Q: The target is a putative RNA-binding protein containing a KH domain, possibly a ribosomal protein. The binder is a nanobody of 120 residues. Both sequences follow, numbered straight along each chain. What does the target offer at the binding site?
Target sequence: MSLTPTQRRYLRTLTHDLRPVILLGAKGATDAVAKELGNALDQHELVKIRLSGGDKDERQAQIDFLIAGTGAESIQQIGHVVVLFRRNNDDPKLALPR
Starting nanobody: QVQLVETGGGLVQAGGSLRLSCAASGNLSGLAFMGWFRQAPGKQRELVAAIFRDGSIYYADSVKGRFTISRDNTKGSVYLQMNSLKPEDTAVYYCAAYITDSSGRLRAYWGRGTQVTVSS

Predicted starting complex, target first:
């Protein structure tokens, strides 16, 4: 089951206080970055990422790659920043509302 | 240039099955993954399934257990087997290839799409 609308709204309230955990470099989204993101999602569940430069289509391709590579879902996209979420079912980190 | 051609769409009753095929041609050097997206009227395009160069696979939660992505490496073809279809699966389905160019920039190439209509 995907996140409920209430859960998505709650997660969005948390994004303002997040610092980027992952900064994409000139190579953009790579297999190594996806692995690093998977580890960060296990530890934090909600992860802010700064995308590399380029146009909007390039940034969307980076997001698609990271979602496909980790199974995360997008919570918020503003400019060059995306916030992705993946539940750690074995060891939940965030208390999600019903 | 990369060209993608989808086939296999059509009209099917709920509970039925369809198999989509995507033939890719052109320069596939730097291919990161291929996948299927869908877009229903009035909705945003969503990633449905993807298969990476190393064989890793992604499925959206809405299709897990019903859809299967596969690849024929010898032909450069990607398939989507869609079982237990629901009216909510009605959409245009697009094949996409995500390719990293020599400068390291990731680009998406899209097919024209194939219509899938699931009647109740």
């Amino acid at each position: 089951m995907s996140l409920t609308p209430t859960q998505r709204r709650y997660l969005r309230t948390l994004t303002h206080d997040l610092r980027p955990v992952i900064l994409l470099g000139a190579k953009g989204a790579t297999d190594a970055v996806a692995k690093e993101l998977g580890n960060a999602l296990d530890q934090h569940e909600l992860v802010k990422i700064r995308l590399s430069g380029g146009d909007k289509d390039e940034r969307q391709a980076q997001i698609d790659f990271l979602i496909a590579g980790t199974g995360a879902e997008s919570i918020q996209q503003i400019g060059h920043v995306v916030v992705l979420f993946r539940r750690n079912n074995d060891d939940p980190k965030l208390a999600l509302p019903r | 240039q990369v060209q993608l051609v989808e086939t296999g769409g059509g009209l099917v009753q709920a509970g039925g099955s369809l198999r989509l095929s995507c033939a890719a041609s052109g320069n596939l050097s730097g291919l990161a993954f291929m996948g299927w997206f869908r877009q229903a009227p009035g909705k945003q395009r969503e990633l449905v399934a993807a298969i990476f160069r190393d064989g890793s696979i992604y499925y959206a939660d809405s299709v897990k257990g019903r859809f299967t992505i596969s690849r024929d490496n010898t032909k450069g073809s990607v398939y989507l087997q869609m079982n237990s279809l629901k009216p909510e699966d009605t959409a245009v389905y697009y094949c996409a290839a995500y390719i990293t160019d020599s400068s390291g920039r990731l680009r998406a190439y899209w097919g024209r799409g194939t219509q899938v209509t699931v009647s109740s």

A: It offers a mostly helical surface with two characters. Target residues Ala61, Phe65, Ile67 and Ala68 form a nonpolar patch, with Gly69 and Gly71 close by. Around it lie acids: Asp31, Asp55, Glu58, Asp64 and Glu73. A binder therefore has to cover greasy surface and satisfy negative charge at once. The structures and binding effects discussed here are all computed, not measured, and may be wrong.

Q: The first round starts from that nanobody. The edit is p.Ala108Thr, near the end of CDR3, where Ala108 has no steady contact with the target. Does it undermine what the best design so far already does well?

A: Yes, it is predicted to undermine it severely, so Ala108 stays. Thr108 gains only a marginal touch on the target's Ala61, which doesn't explain so large a loss. One possibility is that the bulkier side chain disturbs the loop.

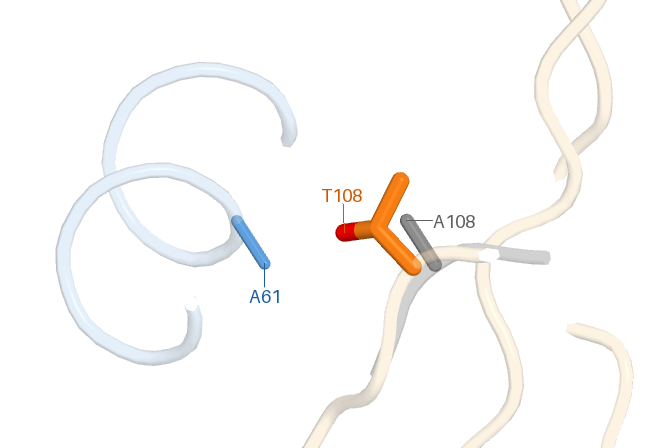
Close-up of p.Ala108Thr near the target's Ala61, with the old side chain in gray, the new one in orange and the target in blue. The close-ups each come from a single predicted structure, whose polar contacts are dashed; only those that persist from model to model count as bonds in the text.

Q: Next is p.Tyr58Glu in CDR2. Tyr58 lies against the target's Ile67, Ala68 and Gly71. What does the edit do to affinity for the target?

A: It lowers it, by prediction, and the edit is dropped. Glu58 on the binder keeps just a slight contact with Ala68. The likely reason is that a charged acid is a poor substitute for an aromatic ring on nonpolar surface.

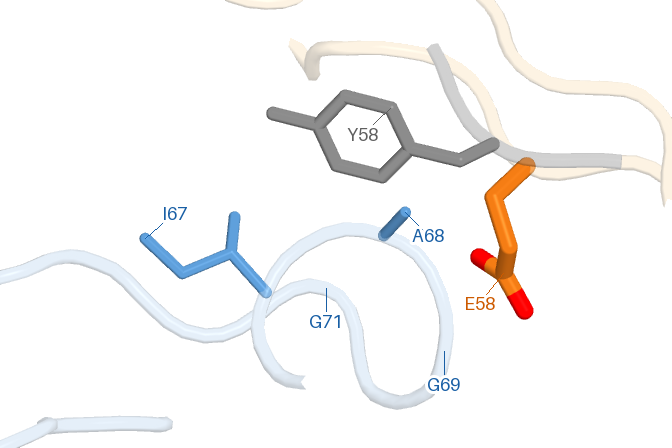
Close-up of p.Tyr58Glu beside the target's Ile67, Ala68, Gly69 and Gly71.

Q: Now p.Arg105His in CDR3. Arg105 rests against the target's Glu58 and forms a salt bridge with it. Following the edit, how does the binder compare with the best design so far?

A: It is predicted to bind better, and His105 is carried forward. His105 still sits against Glu58, now with a hydrogen bond in place of the salt bridge. Histidine is smaller yet still polar, so it plausibly suits the acid, but the contacts alone don't show why it should beat arginine.

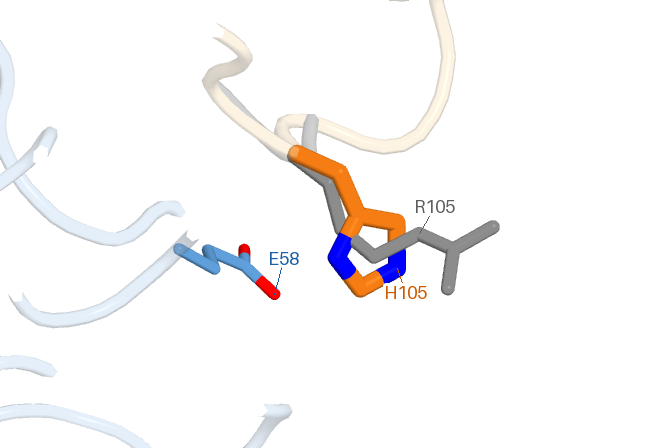
Close-up of p.Arg105His facing the target's Glu58.

Q: With His105 in place, the next edit is p.Arg107Glu, also in CDR3. Arg107 makes salt bridges with the target's Asp55 and Glu58. Does the edit undermine what the best design so far does well?

A: Yes, the prediction is a large loss, and Arg107 is kept. Glu107 has no steady contact with the target, the modelled pose shifts, and His105 loses its hydrogen bond to Glu58. Reversing the charge beside two acids probably replaces attraction with repulsion.

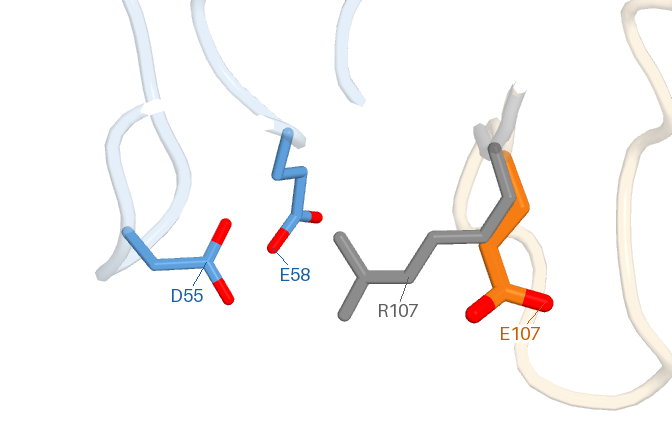
Close-up of p.Arg107Glu near the target's Asp55 and Glu58.

Q: p.Tyr98Phe removes only a hydroxyl group, again in CDR3. Tyr98 lies against the target's Ala61 and Asp64 and hydrogen-bonds to Asp64. What does the edit do to affinity?

A: It lowers it a great deal, according to the prediction, so Tyr98 remains. Phe98 still touches Ala61 and Asp64, but the hydrogen bond is gone. That points to the polar link with Asp64 as an important part of what tyrosine contributes.

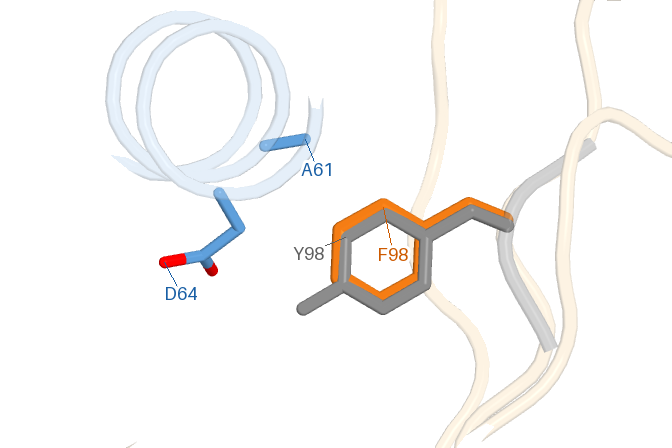
Close-up of p.Tyr98Phe against the target's Ala61 and Asp64.

Q: The same position is edited again, this time with p.Tyr98Met. The starting contacts are unchanged: Ala61, plus Asp64 with its hydrogen bond. How does the binder compare with the best design so far?

A: It is predicted to bind far worse, and the edit is not kept. The model can't place this variant reliably, so its new contacts are unknown. Methionine has neither the ring nor the hydroxyl, which fits the loss.

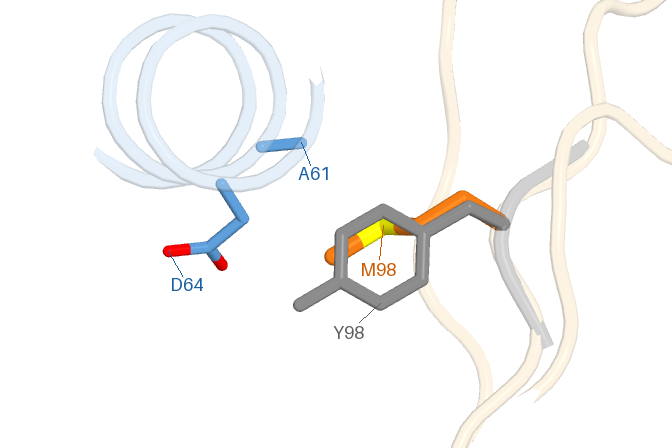
Close-up of p.Tyr98Met, laid onto the earlier design's pose, near the target's Ala61 and Asp64.

Q: Back to position 105, with p.His105Tyr. His105 touches the target's Glu58 and hydrogen-bonds to it. Does the edit undermine what the best design so far does well?

A: Yes, and by a wide margin in the prediction, so His105 stays. No dependable placement emerges for the variant. A plausible factor is that tyrosine, unlike histidine or arginine, can't readily carry a positive charge toward Glu58.

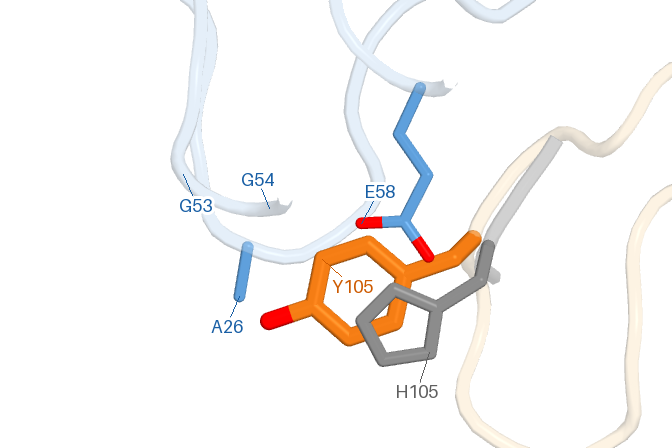
Close-up of p.His105Tyr near the target's Gly53, Gly54 and Glu58.

Q: The next edit is p.Leu106Tyr, one residue along in CDR3. Leu106 sits on the target's Ala61 and Phe65. What does it do to affinity?

A: It is expected to lower it sharply, and Leu106 is retained. The variant's pose is too uncertain to read contacts from. Tyrosine is larger and more polar than leucine, so it may not fit this nonpolar spot.

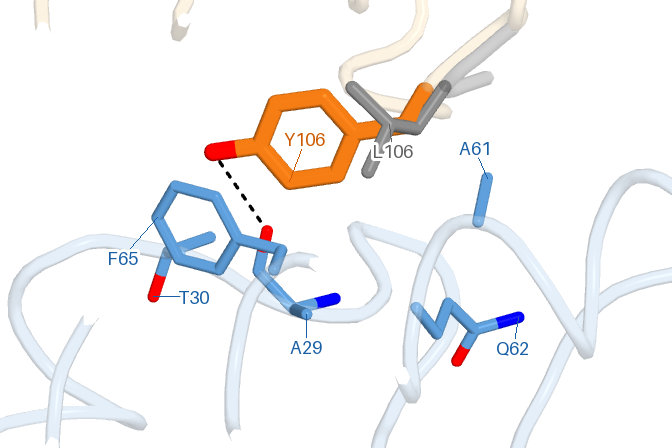
Close-up of p.Leu106Tyr near the target's Ala61, Gln62 and Phe65.

Q: p.Tyr98Lys puts a positive charge near the target's Asp64, where Tyr98 has its hydrogen bond, and next to Ala61. How does the binder compare with the best design so far?

A: The prediction has it binding far worse, and Tyr98 is kept. The modelled pose isn't trustworthy enough to show what Lys98 touches. Charge attraction alone probably can't replace tyrosine's mix of aromatic surface and hydrogen bonding.

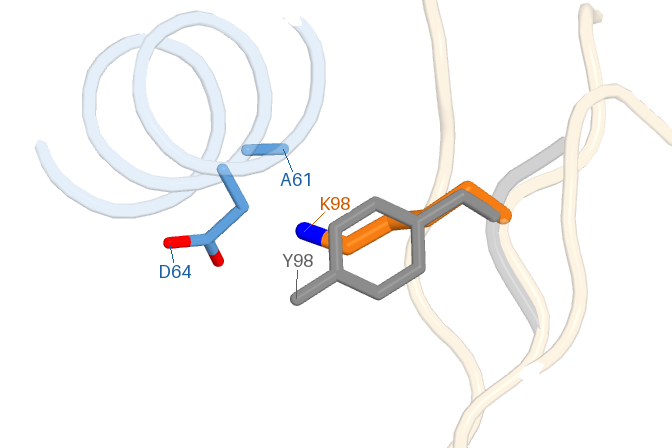
Close-up of p.Tyr98Lys, laid onto the earlier design's pose, near the target's Ala61 and Asp64.

Q: This round makes two edits together: p.Ala32Arg in CDR1 and p.Tyr58Gln in CDR2. Ala32 touches the target's Phe65; Tyr58 touches Ile67, Ala68 and Gly71. Does the pair undermine what the best design so far does well?

A: No, it is predicted to build on it, and both edits are carried forward. Arg32 forms a salt bridge with the target's Asp31, hydrogen-bonds to the backbone of Ala29 and still covers Phe65. Gln58 keeps only Ala68, while Leu106 also reaches Gln62. The new charge pairing is an attractive explanation, but the round can't divide the credit between the two.

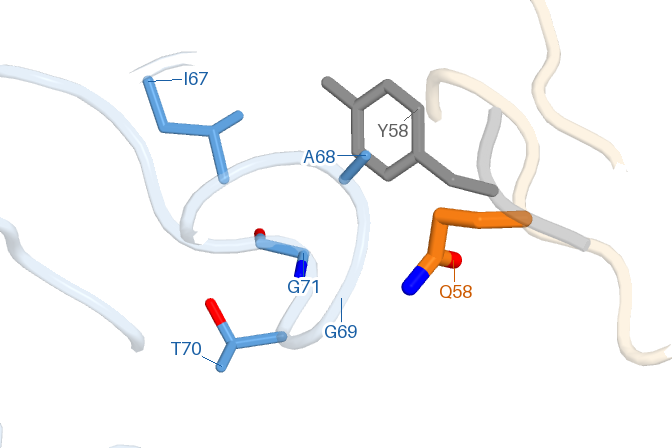
Close-up of p.Tyr58Gln, one of the paired edits, beside the target's Ile67, Ala68 and Gly71.

Q: On this updated design comes p.Leu106Ser. Leu106 now lies against the target's Ala61 and Gln62. What does the edit do to affinity?

A: It lowers it greatly, by prediction, and the edit is discarded. Ser106 has only faint contact with Glu58 and Ala61. The binder's Leu47 gains Ile67, but its Asp61 loses a hydrogen bond to the backbone of Met1. The small polar side chain likely gives up too much nonpolar cover.

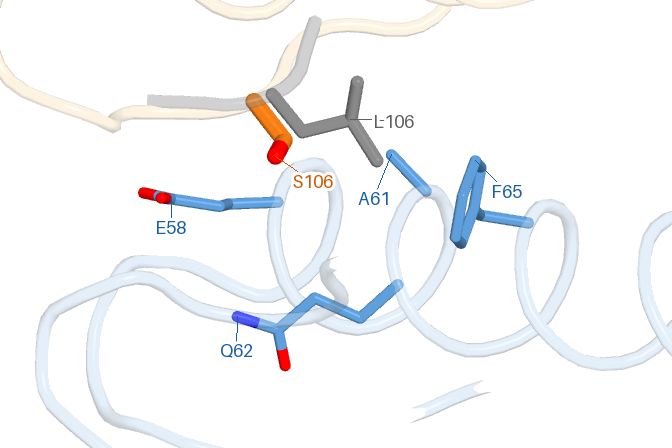
Close-up of p.Leu106Ser near the target's Glu58, Ala61, Gln62 and Phe65.

Q: p.Leu106Lys tries a long, charged side chain at the same place, again replacing contacts with Ala61 and Gln62. How does the binder compare with the best design so far?

A: It is predicted to bind far worse, so Leu106 stays. Lys106 keeps Gln62 and its backbone hydrogen-bonds to Glu58, while Leu47 gains Ile67. Those additions don't rescue it, perhaps because a charged chain suits the nonpolar surface poorly.

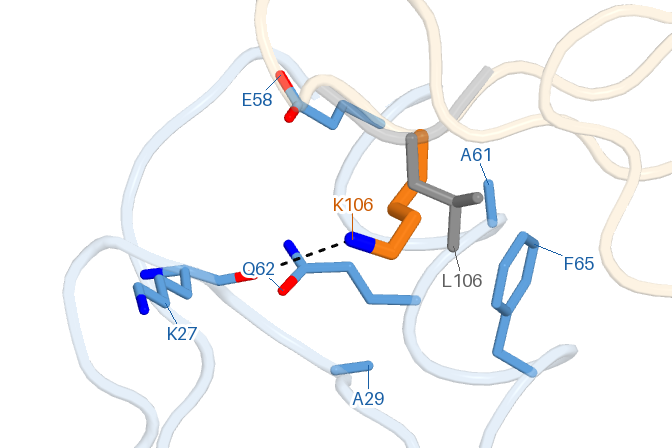
Close-up of p.Leu106Lys near the target's Glu58, Ala61, Gln62 and Phe65.

Q: p.Phe52Trp exchanges one aromatic residue for a larger one in CDR2. Phe52 covers the target's Phe65, Ala68 and Gly69. Does it undermine what the best design so far does well?

A: No, the prediction is that it builds on it, and Trp52 is carried forward. Trp52 holds all three contacts and adds a hydrogen bond to the backbone of Ala68, a likely source of the gain. Leu47 also reaches Ile67. There are costs: Arg32 loses its bond to Ala29, Leu106 loses Gln62, and the binder's Asp61 now lies near the target's Glu73, a like charge.

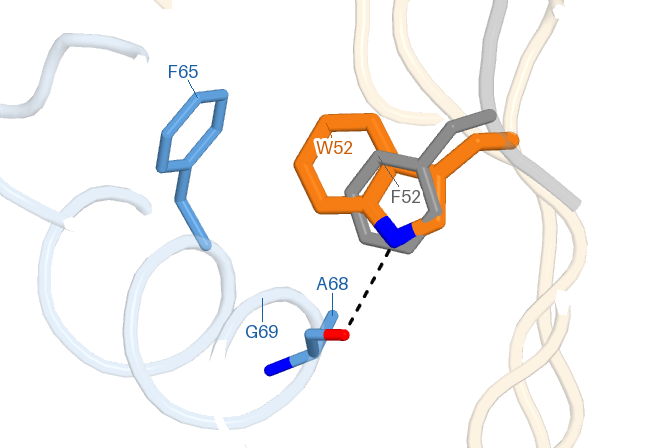
Close-up of p.Phe52Trp over the target's Phe65, Ala68 and Gly69.

Q: With Trp52 present, p.Leu106Ser is tried again. Leu106 is now against the target's Ala61 and Phe65. What does the edit do to affinity?

A: It is again predicted to lower it greatly, and leucine is kept. This time the model gives no reliable placement. The result agrees with the earlier serine round: a small polar residue probably can't fill leucine's nonpolar role.

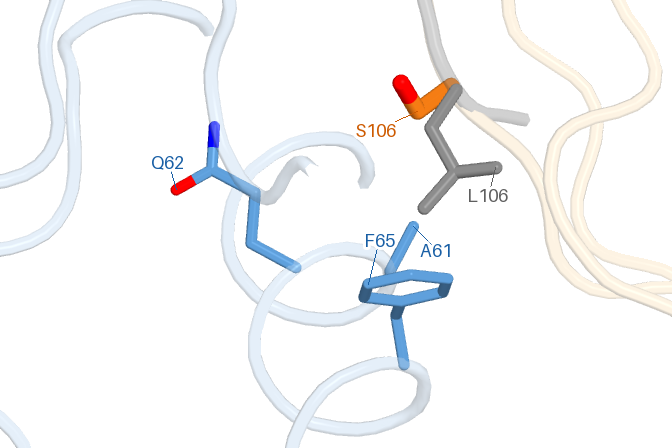
Close-up of p.Leu106Ser, in the design with Trp52, near the target's Ala61, Gln62 and Phe65.

Q: p.Arg32Tyr returns to CDR1. Arg32 has its salt bridge with the target's Asp31 and lies against Phe65. How does the binder compare with the best design so far?

A: It is predicted to bind far worse, and Arg32 remains. The variant's position can't be modelled with confidence. Tyrosine could in principle meet Phe65, but it offers no positive charge to Asp31, which may be what is missed.

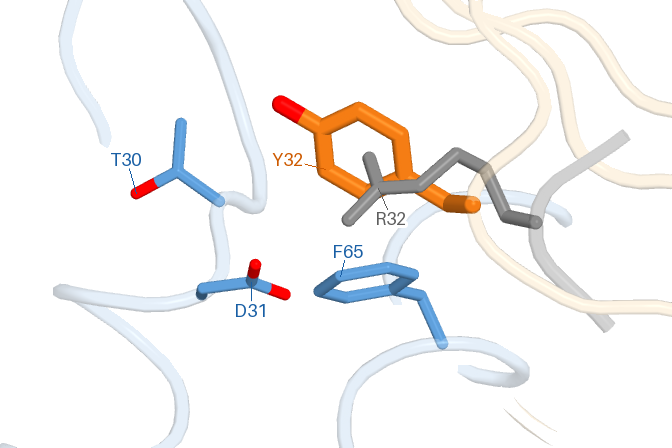
Close-up of p.Arg32Tyr near the target's Thr30, Asp31 and Phe65.

Q: p.Ile99Val trims a nonpolar side chain in CDR3. Ile99 has no steady contact with the target. Does the edit undermine what the best design so far does well?

A: No, it keeps pace, with predicted binding about the same. The edit is not carried forward. Val99 makes no steady contact either, so a small change between similar residues away from the target plausibly matters little.

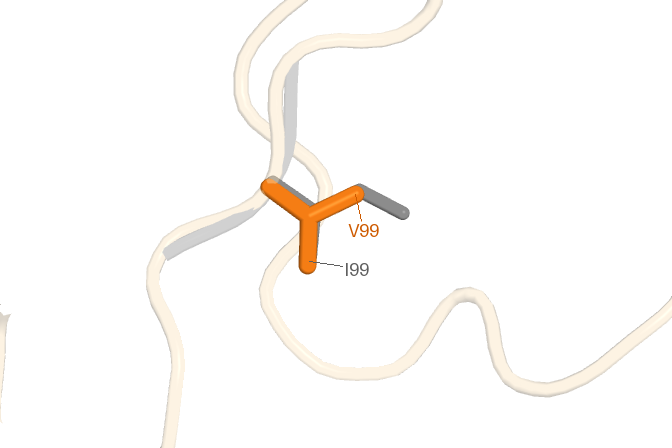
Close-up of p.Ile99Val, with no target residue near enough to be drawn.

Q: p.His105Arg puts arginine back at 105, where His105 touches and hydrogen-bonds to the target's Glu58. What does it do to affinity now?

A: It leaves it about unchanged, by prediction, and His105 stays in the design. Arg105 forms a salt bridge with Glu58. Both residues can pair with the acid, which probably explains the near tie. Histidine's earlier advantage doesn't reappear in this changed background.

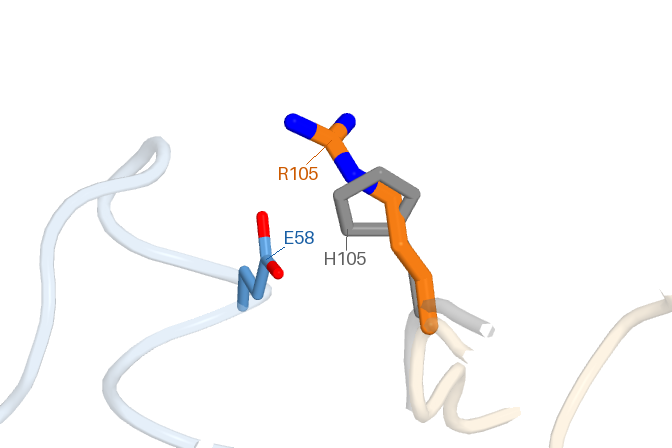
Close-up of p.His105Arg facing the target's Glu58.

Q: Another double: p.Thr100Ser with p.Leu106Ser, both in CDR3. Thr100 has no steady target contact; Leu106 lies on Ala61 and Phe65. How does the binder compare with the best design so far?

A: It is predicted to bind far worse, and neither edit is kept. The pose is unreliable at both positions. Since p.Leu106Ser alone is already far worse in this same design, losing leucine could account for the result; the effect of Ser100 remains unknown.

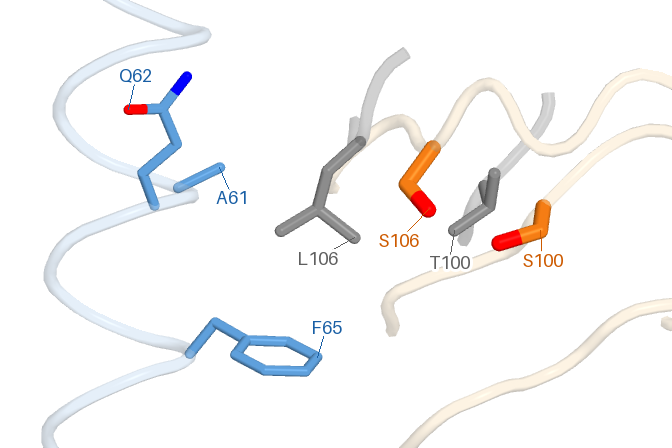
Close-up of p.Leu106Ser and p.Thr100Ser, laid onto the earlier design's pose, near the target's Ala61, Gln62 and Phe65.

Q: p.Leu106Met swaps one nonpolar side chain for another of similar size. Leu106 is still against the target's Ala61 and Phe65. Does it undermine what the best design so far does well?

A: Yes, heavily, according to the prediction, so Leu106 is retained. Met106 touches the same two residues, so the contacts don't explain the drop. Methionine's more flexible chain may be a poorer fit.

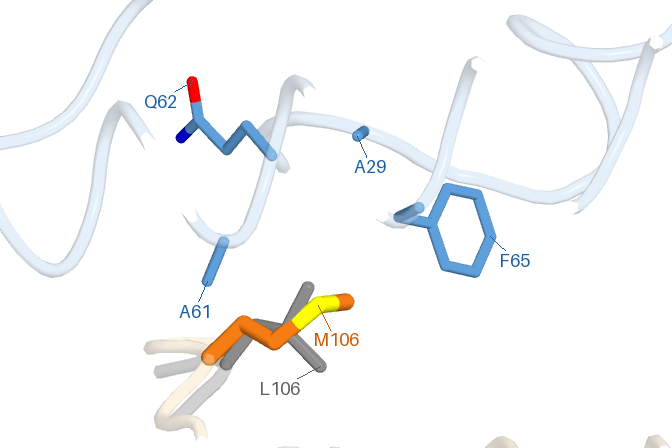
Close-up of p.Leu106Met near the target's Ala61, Gln62 and Phe65.

Q: Which design comes out best overall, and how does it differ from the start?

A: It is the one carrying Arg32, Trp52, Gln58 and His105, and it is predicted to bind far better than the starting nanobody.
Final nanobody: QVQLVETGGGLVQAGGSLRLSCAASGNLSGLRFMGWFRQAPGKQRELVAAIWRDGSIQYADSVKGRFTISRDNTKGSVYLQMNSLKPEDTAVYYCAAYITDSSGHLRAYWGRGTQVTVSS

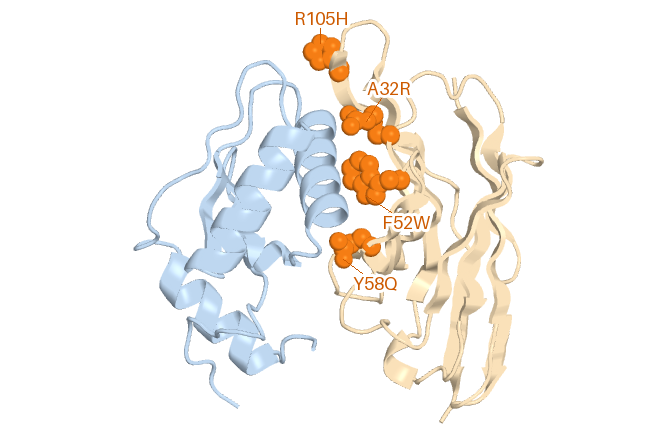
The whole final complex, with the target in pale blue, the binder in pale orange and the side chains that differ from the start as orange spheres.

Q: What, then, does this target want from a binder?

A: The predictions favor nonpolar cover at the center and well-placed polar or positive groups around it. In CDR3, Tyr98 should stay: it combines contact with Ala61 and a hydrogen bond to Asp64, and phenylalanine, methionine and lysine all fare far worse. Leu106 is just as demanding. Serine, lysine, tyrosine and even methionine lose heavily there, so being nonpolar is not enough.

Position 105 wants a partner for Glu58. Histidine and arginine both serve, with histidine ahead in one background and level in another, while tyrosine fails. At 107, keep arginine and avoid an acid; its salt bridges don't appear in the final model, so its exact role is less certain.

In CDR2, a broad aromatic residue suits position 52, with tryptophan favored over phenylalanine. In CDR1, Arg32 pairs with Asp31, and tyrosine is a poor replacement. Gln58 arrives together with Arg32, so its own value is unproven, but glutamate is disfavored at 58.

Away from direct contact, Ala108 is best left small, since threonine costs a lot, whereas position 99 accepts isoleucine or valine. The binder's Phe33, Phe37 and Leu47 add nonpolar cover but are never varied here. Asp61, close to the target's Glu73, is also untested and could be worth exploring. Above all, the predictions warn against adding negative charge to face this acidic site.